The binder covered a patch of strands and loops on the C-type lectin domain of the putative C-type lectin protein FPV008/FPV253 from Fowlpox virus, a surface that mixes aromatic and aliphatic side chains with acidic ones. A minibinder of 92 residues, it met this patch mainly through its fourth and fifth helices. All structures and effects on binding described here were predicted by computer, not measured.

Target sequence: CPDEWIGYNSKCYYFTINETNWNDSKKLCDVMDSSLIRFDNIETLNFVSRYGKGSYWIDINQNRKIPGINFSLYYEQGVNDICLLFDTSNIIEMSCIFHERTIC

Starting binder sequence: SRRVARRAVEKYEGGYPPPPVLLELLSFLLDLVDKGRDREITEALEEIKGHEDFVRAFLNFMFQYAEKNEGDPKLARKVRKTSKMLYRVLNQ

The two are predicted to dock like this:
């Protein structure tokens, strides 16, 4: 992996310390020829839970499901921009304007 | 702090107009954030946990309040912290 990137299961991950809104987090990863993290399975979620320190913006596929991971959504669809955040070991809803760390 | 949260739920379920009730609770919790009283915040949030309609209204209110005050980064950080604490209580 490139310097300052962390290797896990044949992929490279970049954990930021600086916080920004969701859109800027996505742009940051795009600039580095990467993408905002998606959890495809519980193993990747567990890796982030153990290695990461804090909360991180995430991306999610269109079906909003991750095999082996349950999370509850409280916010109604069609109201203001709501984004998904990984907080410690849970996926939660958060306003996209808040500043959080990024994983690429 | 439990009593403040319980009263807010009682007013809401008793038909009081929601915006003043929700603002009163949010203002109380943001003051506790300023004072670093995380245990009291958690206790108050535990009181609302079982009141699902109130929880949904309060989350929506907090996010809209932060968005309406987008130019105040300190306020945004306090609302963000309060929101995370609520989700941690809900996910217990």
């Amino acid at each position: 992996c490139p310097d300052e990137w962390i290797g896990y299961n044949s992929k490279c991950y970049y954990f930021t310390i600086n916080e920004t809104n969701w859109n800027d987090s996505k742009k940051l990863c795009d600039v580095m020829d990467s993408s905002l993290i998606r959890f495809d399975n519980i193993e990747t979620l567990n890796f982030v839970s153990r290695y990461g320190k804090g909360s991180y913006w995430i991306d999610i596929n269109q079906n909003r499901k991750i095999p082996g991971i349950n999370f509850s959504l409280y916010y109604e669809q069609g109201v203001n921009d709501i984004c998904l955040l990984f907080d410690t070991s849970n996926i939660i809803e958060m306003s996209c304007i808040f500043h959080e760390r990024t994983i690429c | 702090s439990r009593r403040v949260a319980r009263r807010a739920v009682e007013k809401y379920e008793g038909g009081y107009p929601p915006p003043p009730v929700l603002l009163e609770l949010l203002s109380f919790l943001l003051d506790l954030v300023d004072k670093g009283r995380d245990r009291e915040i958690t206790e108050a949030l535990e009181e609302i946990k079982g009141h699902e309609d109130f929880v949904r209204a309060f989350l929506n209110f907090m996010f809209q309040y932060a968005e309406k005050n987008e130019g105040d980064p300190k306020l945004a950080r306090k609302v963000r912290k309060t929101s995370k604490m609520l989700y941690r209580v809900l996910n217990q």

Each trial mutated the current lead, meaning the best binder so far, and was compared with it.

## Trial 1: E67K+Y87F

In the starting binder, E67 on helix 4 hydrogen-bonded to target S95 and touched I97. Y87 on helix 5 lay against target Y74, I92 and E93, hydrogen-bonding to the last. The double mutant came out ahead in the prediction and became the current lead. K67 formed a salt bridge with target D81, while F87 gave up the hydrogen bond and reached target M94. Either the charge pairing or the added packing could have helped.

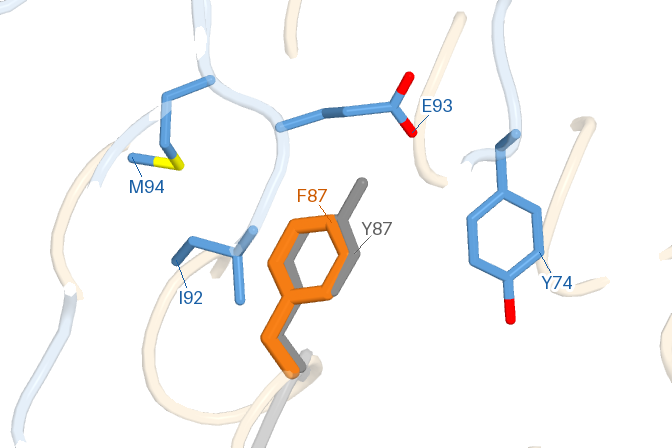
Y87F, with the old side chain in gray, the new one in orange, and target Y74, I92, E93 and M94 in blue. These views use one predicted model apiece and draw its polar contacts as dashes; the text follows the consensus of the predictions, so the two can differ.

## Trial 2: K84L+F87Y

K84 on helix 5 made a hydrogen bond to target S55 and a salt bridge to E100, while F87 touched target Y74, I92, E93 and M94. This pair also came out ahead in the prediction and was carried forward. L84 rested against target D87, and the restored tyrosine bonded to the backbone of target E93 but did not pack against Y74. The lysine's polar contacts were apparently dispensable, though this trial alone could not apportion the gain.

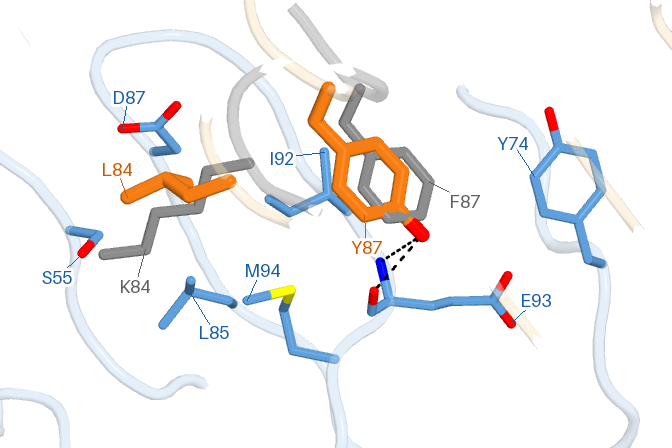
K84L+F87Y beside target S55, Y74, D87, I92, E93 and M94.

## Trial 3: L84N

Asparagine replaced the leucine lying against target D87. The variant came out far behind in the prediction, with no reliable placement on the target. Since the two side chains are similar in size, the loss of nonpolar surface was the likely cause.

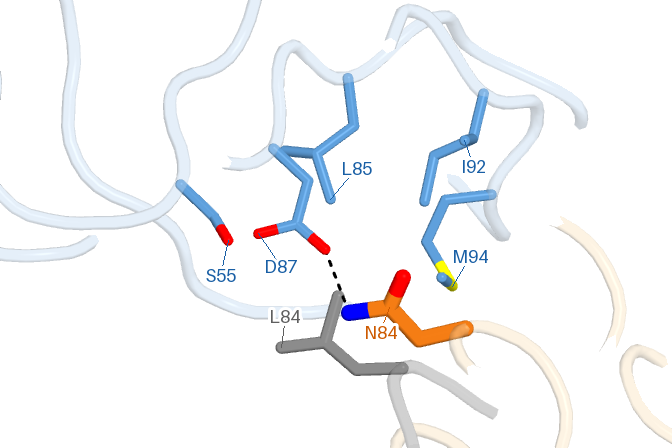
L84N near target S55, L85, D87, I92 and M94.

## Trial 4: R56L

R56 on helix 4 leaned on target Y74. With leucine there, the design came out far behind in the prediction. L56 touched target Y75 instead, suggesting that a shorter, uncharged side chain could not stand in for arginine along Y74.

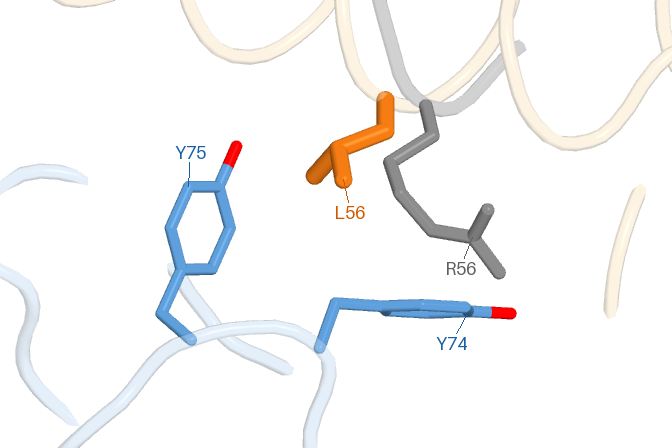
R56L beside target Y74 and Y75.

## Trial 5: F63E

F63 on helix 4 sat among target I82, E93, M94, S95 and F98. The glutamate variant came out far behind in the prediction and could not be positioned with confidence. Burying a negative charge in a largely nonpolar site, close to target E93, was probably costly.

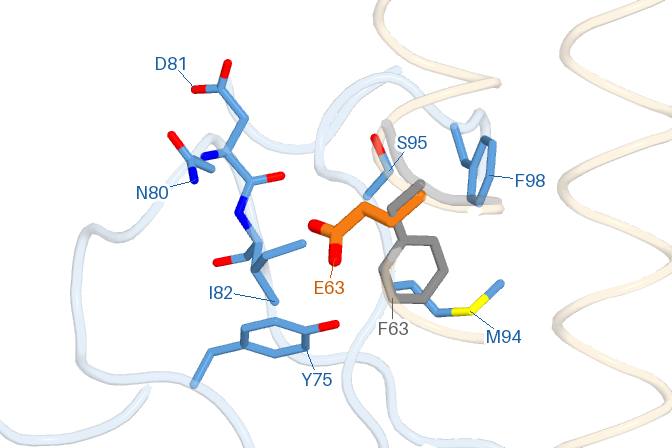
F63E laid onto the earlier design's pose, with target Y75, I82, M94, S95 and F98.

## Trial 6: L84T

Threonine was next to replace L84, the neighbor of target D87. In the prediction it came out far behind, and its binding mode was uncertain. Like asparagine, it probably offered too little hydrocarbon, which both leucine and the long stem of the original lysine could supply.

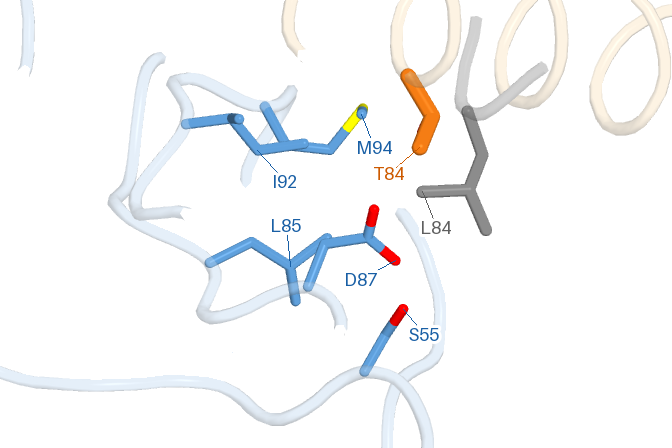
L84T near target S55, L85, D87, I92 and M94.

## Trial 7: A76V

A76 on helix 5 only grazed target F98. Valine came out ahead in the prediction and joined the current lead. It reached both I97 and F98 of the target, although binder V79 eased away from F98. The extra methyl groups plausibly filled spare room beside this hydrophobic loop.

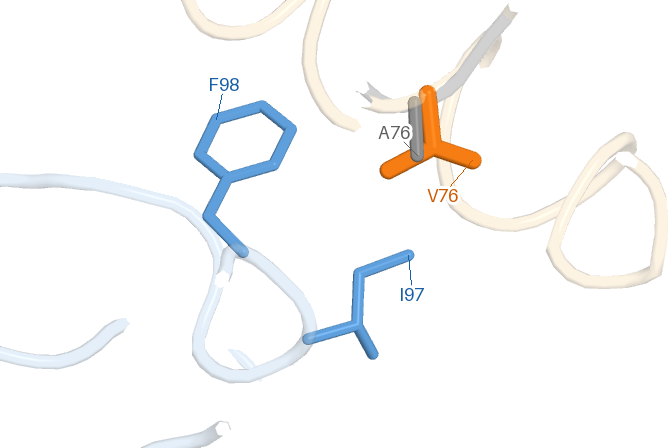
A76V beside target I97 and F98.

## Trial 8: F63P

In the current lead, F63 contacted target Y75, I82, E93, M94, S95 and F98. Proline came out behind in the prediction. Of those partners it kept only I82, and binder N60 lost a hydrogen bond to target Y75. New contacts from binder L59 and V79 apparently could not make up for the missing ring, and proline may also have strained the helix.

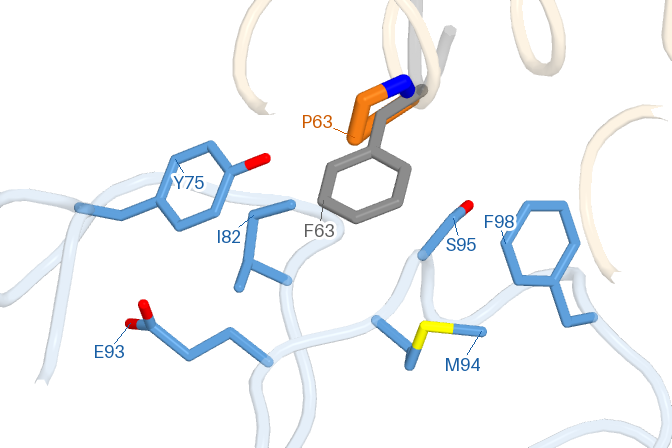
F63P among target Y75, I82, E93, M94, S95 and F98.

## Trial 9: R88Y

R88 on helix 5 formed a salt bridge with target D87. The tyrosine variant came out behind in the prediction. Y88 found no lasting partner, and binder L84 shifted from target D87 to M94. The charge pair had probably helped hold this end of the helix in place.

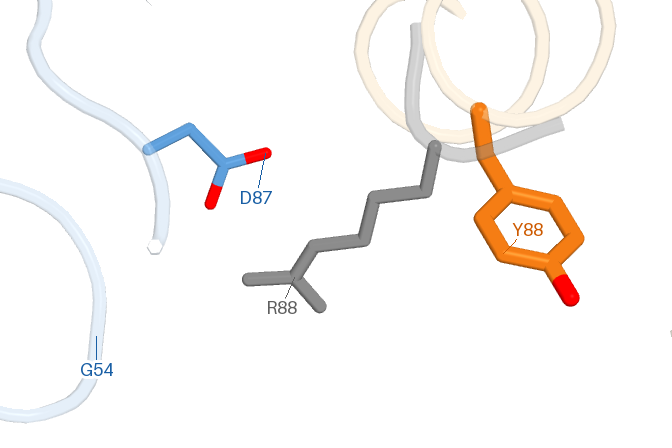
R88Y near target G54 and D87.

## Trial 10: A66T

A66 on helix 4 rested on target F98. In the prediction, threonine came out behind. It added a contact with target I97, but binder F63 moved off target E93 and M94 toward D81, and the hydrogen bonds around target Y74 and Y75 rearranged. The larger side chain seemed to gain its contact at the phenylalanine's expense.

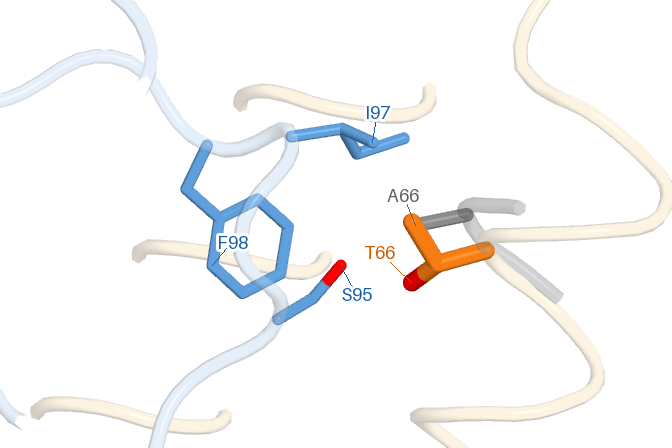
A66T beside target S95, I97 and F98.

## Trial 11: R56E+R88E

Two binder arginines became glutamates: R56, which lay on target Y74, and R88, which paired with target D87. The design came out far behind in the prediction, without a dependable bound arrangement. Repulsion from the acidic surface was a likely cause, though the share of each mutation was unknown.

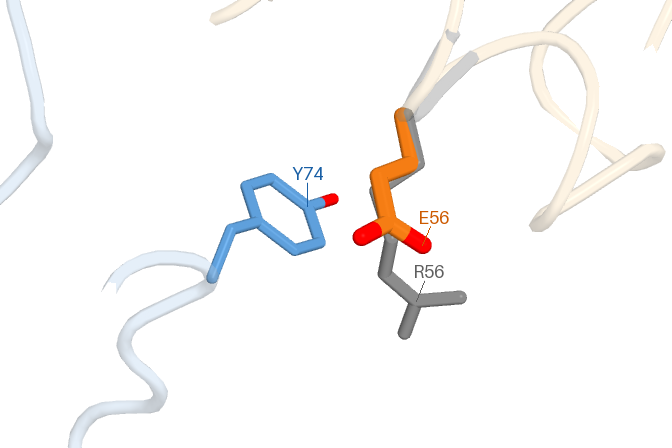
R56E laid onto the earlier design's pose, beside target Y74.

## Trial 12: Y87F

Y87 touched target I92, E93 and M94 and hydrogen-bonded to the E93 backbone. Phenylalanine came out about level in the prediction, so tyrosine stayed. F87 lost the hydrogen bond but gained target Y74, perhaps an even trade. This hinted that the gains in the first two trials owed more to E67K and K84L than to the accompanying swaps at position 87.

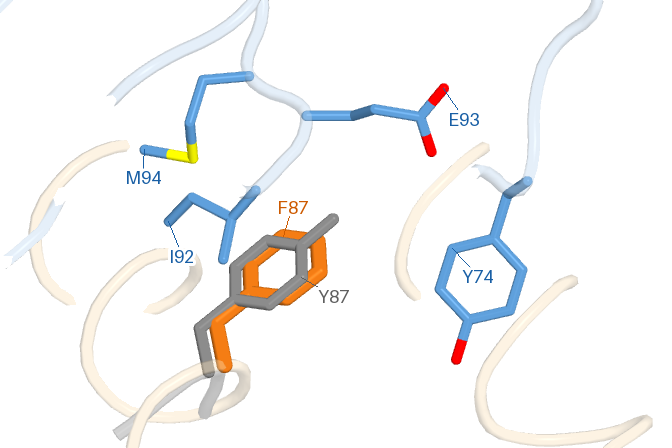
Y87F among target Y74, I92, E93 and M94.

## Trial 13: A66T+K67M

A66 touched target F98, and K67 held its salt bridge with target D81. Together the mutations came out behind in the prediction. Both new side chains reached target I97, and M67 still touched target D81, but without the charge pairing. Binder F63 shifted just as it had with A66T alone, so the threonine may have been enough to explain the loss.

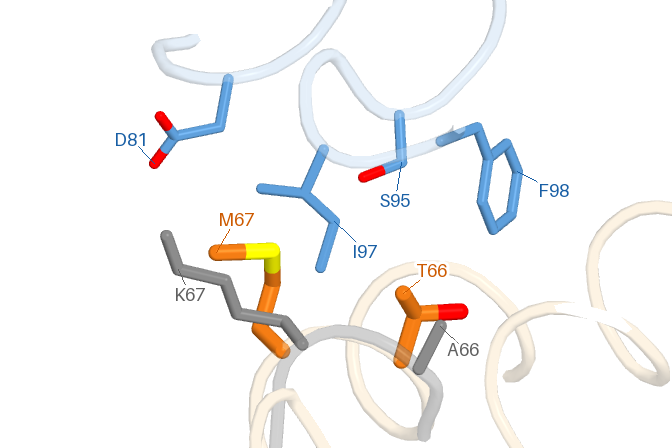
A66T+K67M beside target D81, S95, I97 and F98.

## Trial 14: Y87W

Tryptophan replaced the tyrosine lying across target I92, E93 and M94. It came out ahead in the prediction, and the variant became the current lead. W87 gave up target M94 but reached Y74 while keeping the bond to the E93 backbone. Nearby, target Y75 gained contacts with binder R56 and lost some with binder N60 and F63. The larger ring likely helped by combining the reach of phenylalanine with the hydrogen bond of tyrosine.

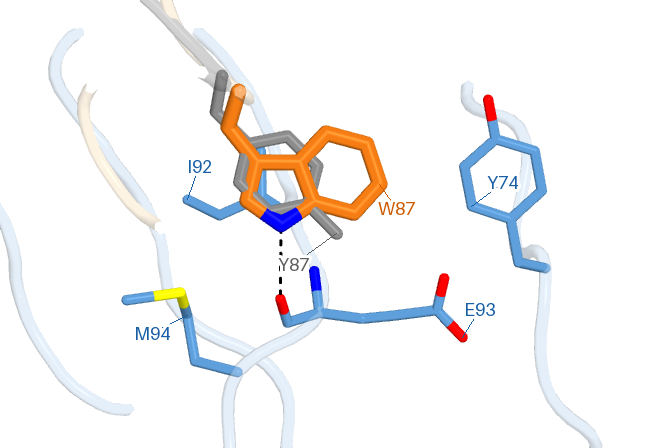
Y87W among target Y74, I92, E93 and M94.

## Trial 15: V79I

Binder V79 on helix 5 made only glancing contact with target F98. Isoleucine came out roughly even in the prediction and was not kept. It too merely brushed the ring, so the added carbon apparently found little to do.

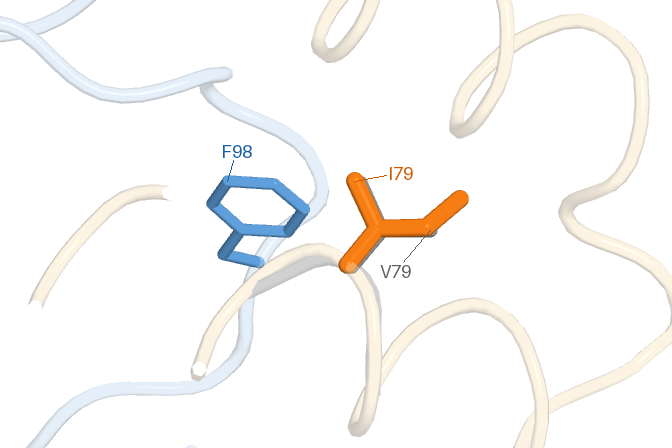
V79I near target F98.

## Trial 16: K67A+W87Y

K67 paired with target D81, and W87 spanned target Y74, I92 and E93. In the prediction, this combination came out behind. A67 lost the salt bridge and scarcely reached target I97, while Y87 exchanged target Y74 for M94. Because W87Y reversed an earlier gain, the cost of removing the lysine could not be judged separately.

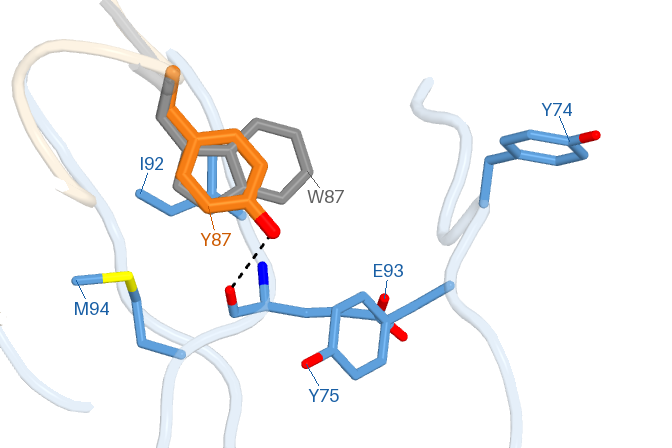
W87Y among target Y74, Y75, I92, E93 and M94.

## Trial 17: R88Y

R88, still bridged to target D87, was again changed to tyrosine, now with W87 beside it in the binder. The variant came out far behind in the prediction, and no trustworthy complex emerged. Loss of the salt bridge was again the probable cause, but the contacts did not explain the larger penalty.

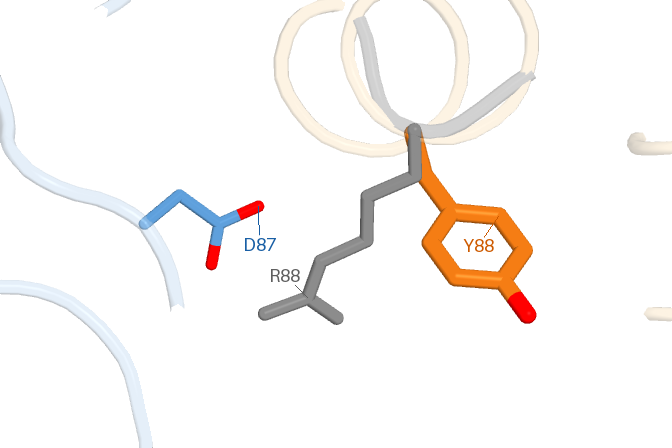
R88Y laid onto the earlier design's pose, beside target D87.

## Trial 18: N60M+N91Q

N60 on helix 4 met target Y75 through packing and a backbone hydrogen bond, and N91 on helix 5 touched target N90. The pair came out about level in the prediction, leaving the current lead unchanged. M60 added a contact with target I82 and Q91 a hydrogen bond to target N90. The cost of ordering longer, more flexible side chains may have offset these additions.

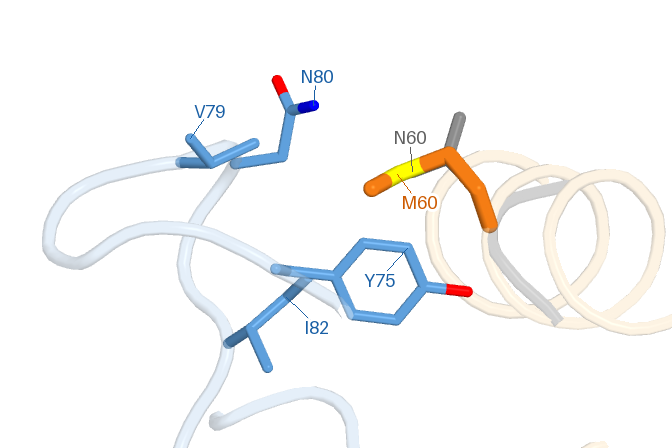
N60M near target Y75, V79, N80 and I82.

## What this target wants from a binder

The best design was the variant from trial 14, which carried E67K+A76V+K84L+Y87W. It came out far ahead of the start in the prediction, with a confidently modelled interface.

Final binder sequence: SRRVARRAVEKYEGGYPPPPVLLELLSFLLDLVDKGRDREITEALEEIKGHEDFVRAFLNFMFQYAKKNEGDPKLVRKVRKTSLMLWRVLNQ

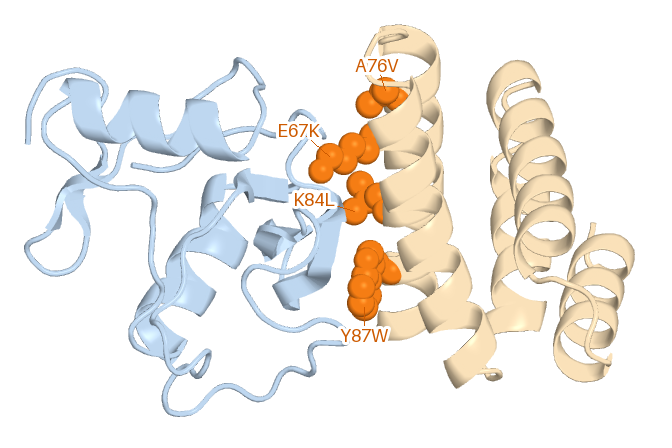
The final complex, with the target in pale blue, the binder in pale orange and the side chains that differ from the start as orange spheres.

The predictions favored an interface built around aromatic side chains: phenylalanine at binder position 63, among target I82, M94 and F98, and tryptophan at binder position 87, reaching target Y74 while bonding to the E93 backbone. Around these, they preferred valine at 76, leucine at 84 and a small alanine at 66. They also favored long, positively charged side chains, with R56 along target Y74 and Y75, R88 paired with target D87 and, less certainly because it was never changed alone, K67 paired with target D81.

The predictions argued against glutamate or proline at binder position 63, short polar residues at 84, threonine at 66, and the tested replacements of either arginine. Longer side chains at 79, or at 60 and 91 together, brought no computed benefit. An added contact was not enough by itself, and was best judged alongside what happened to the rest of the interface.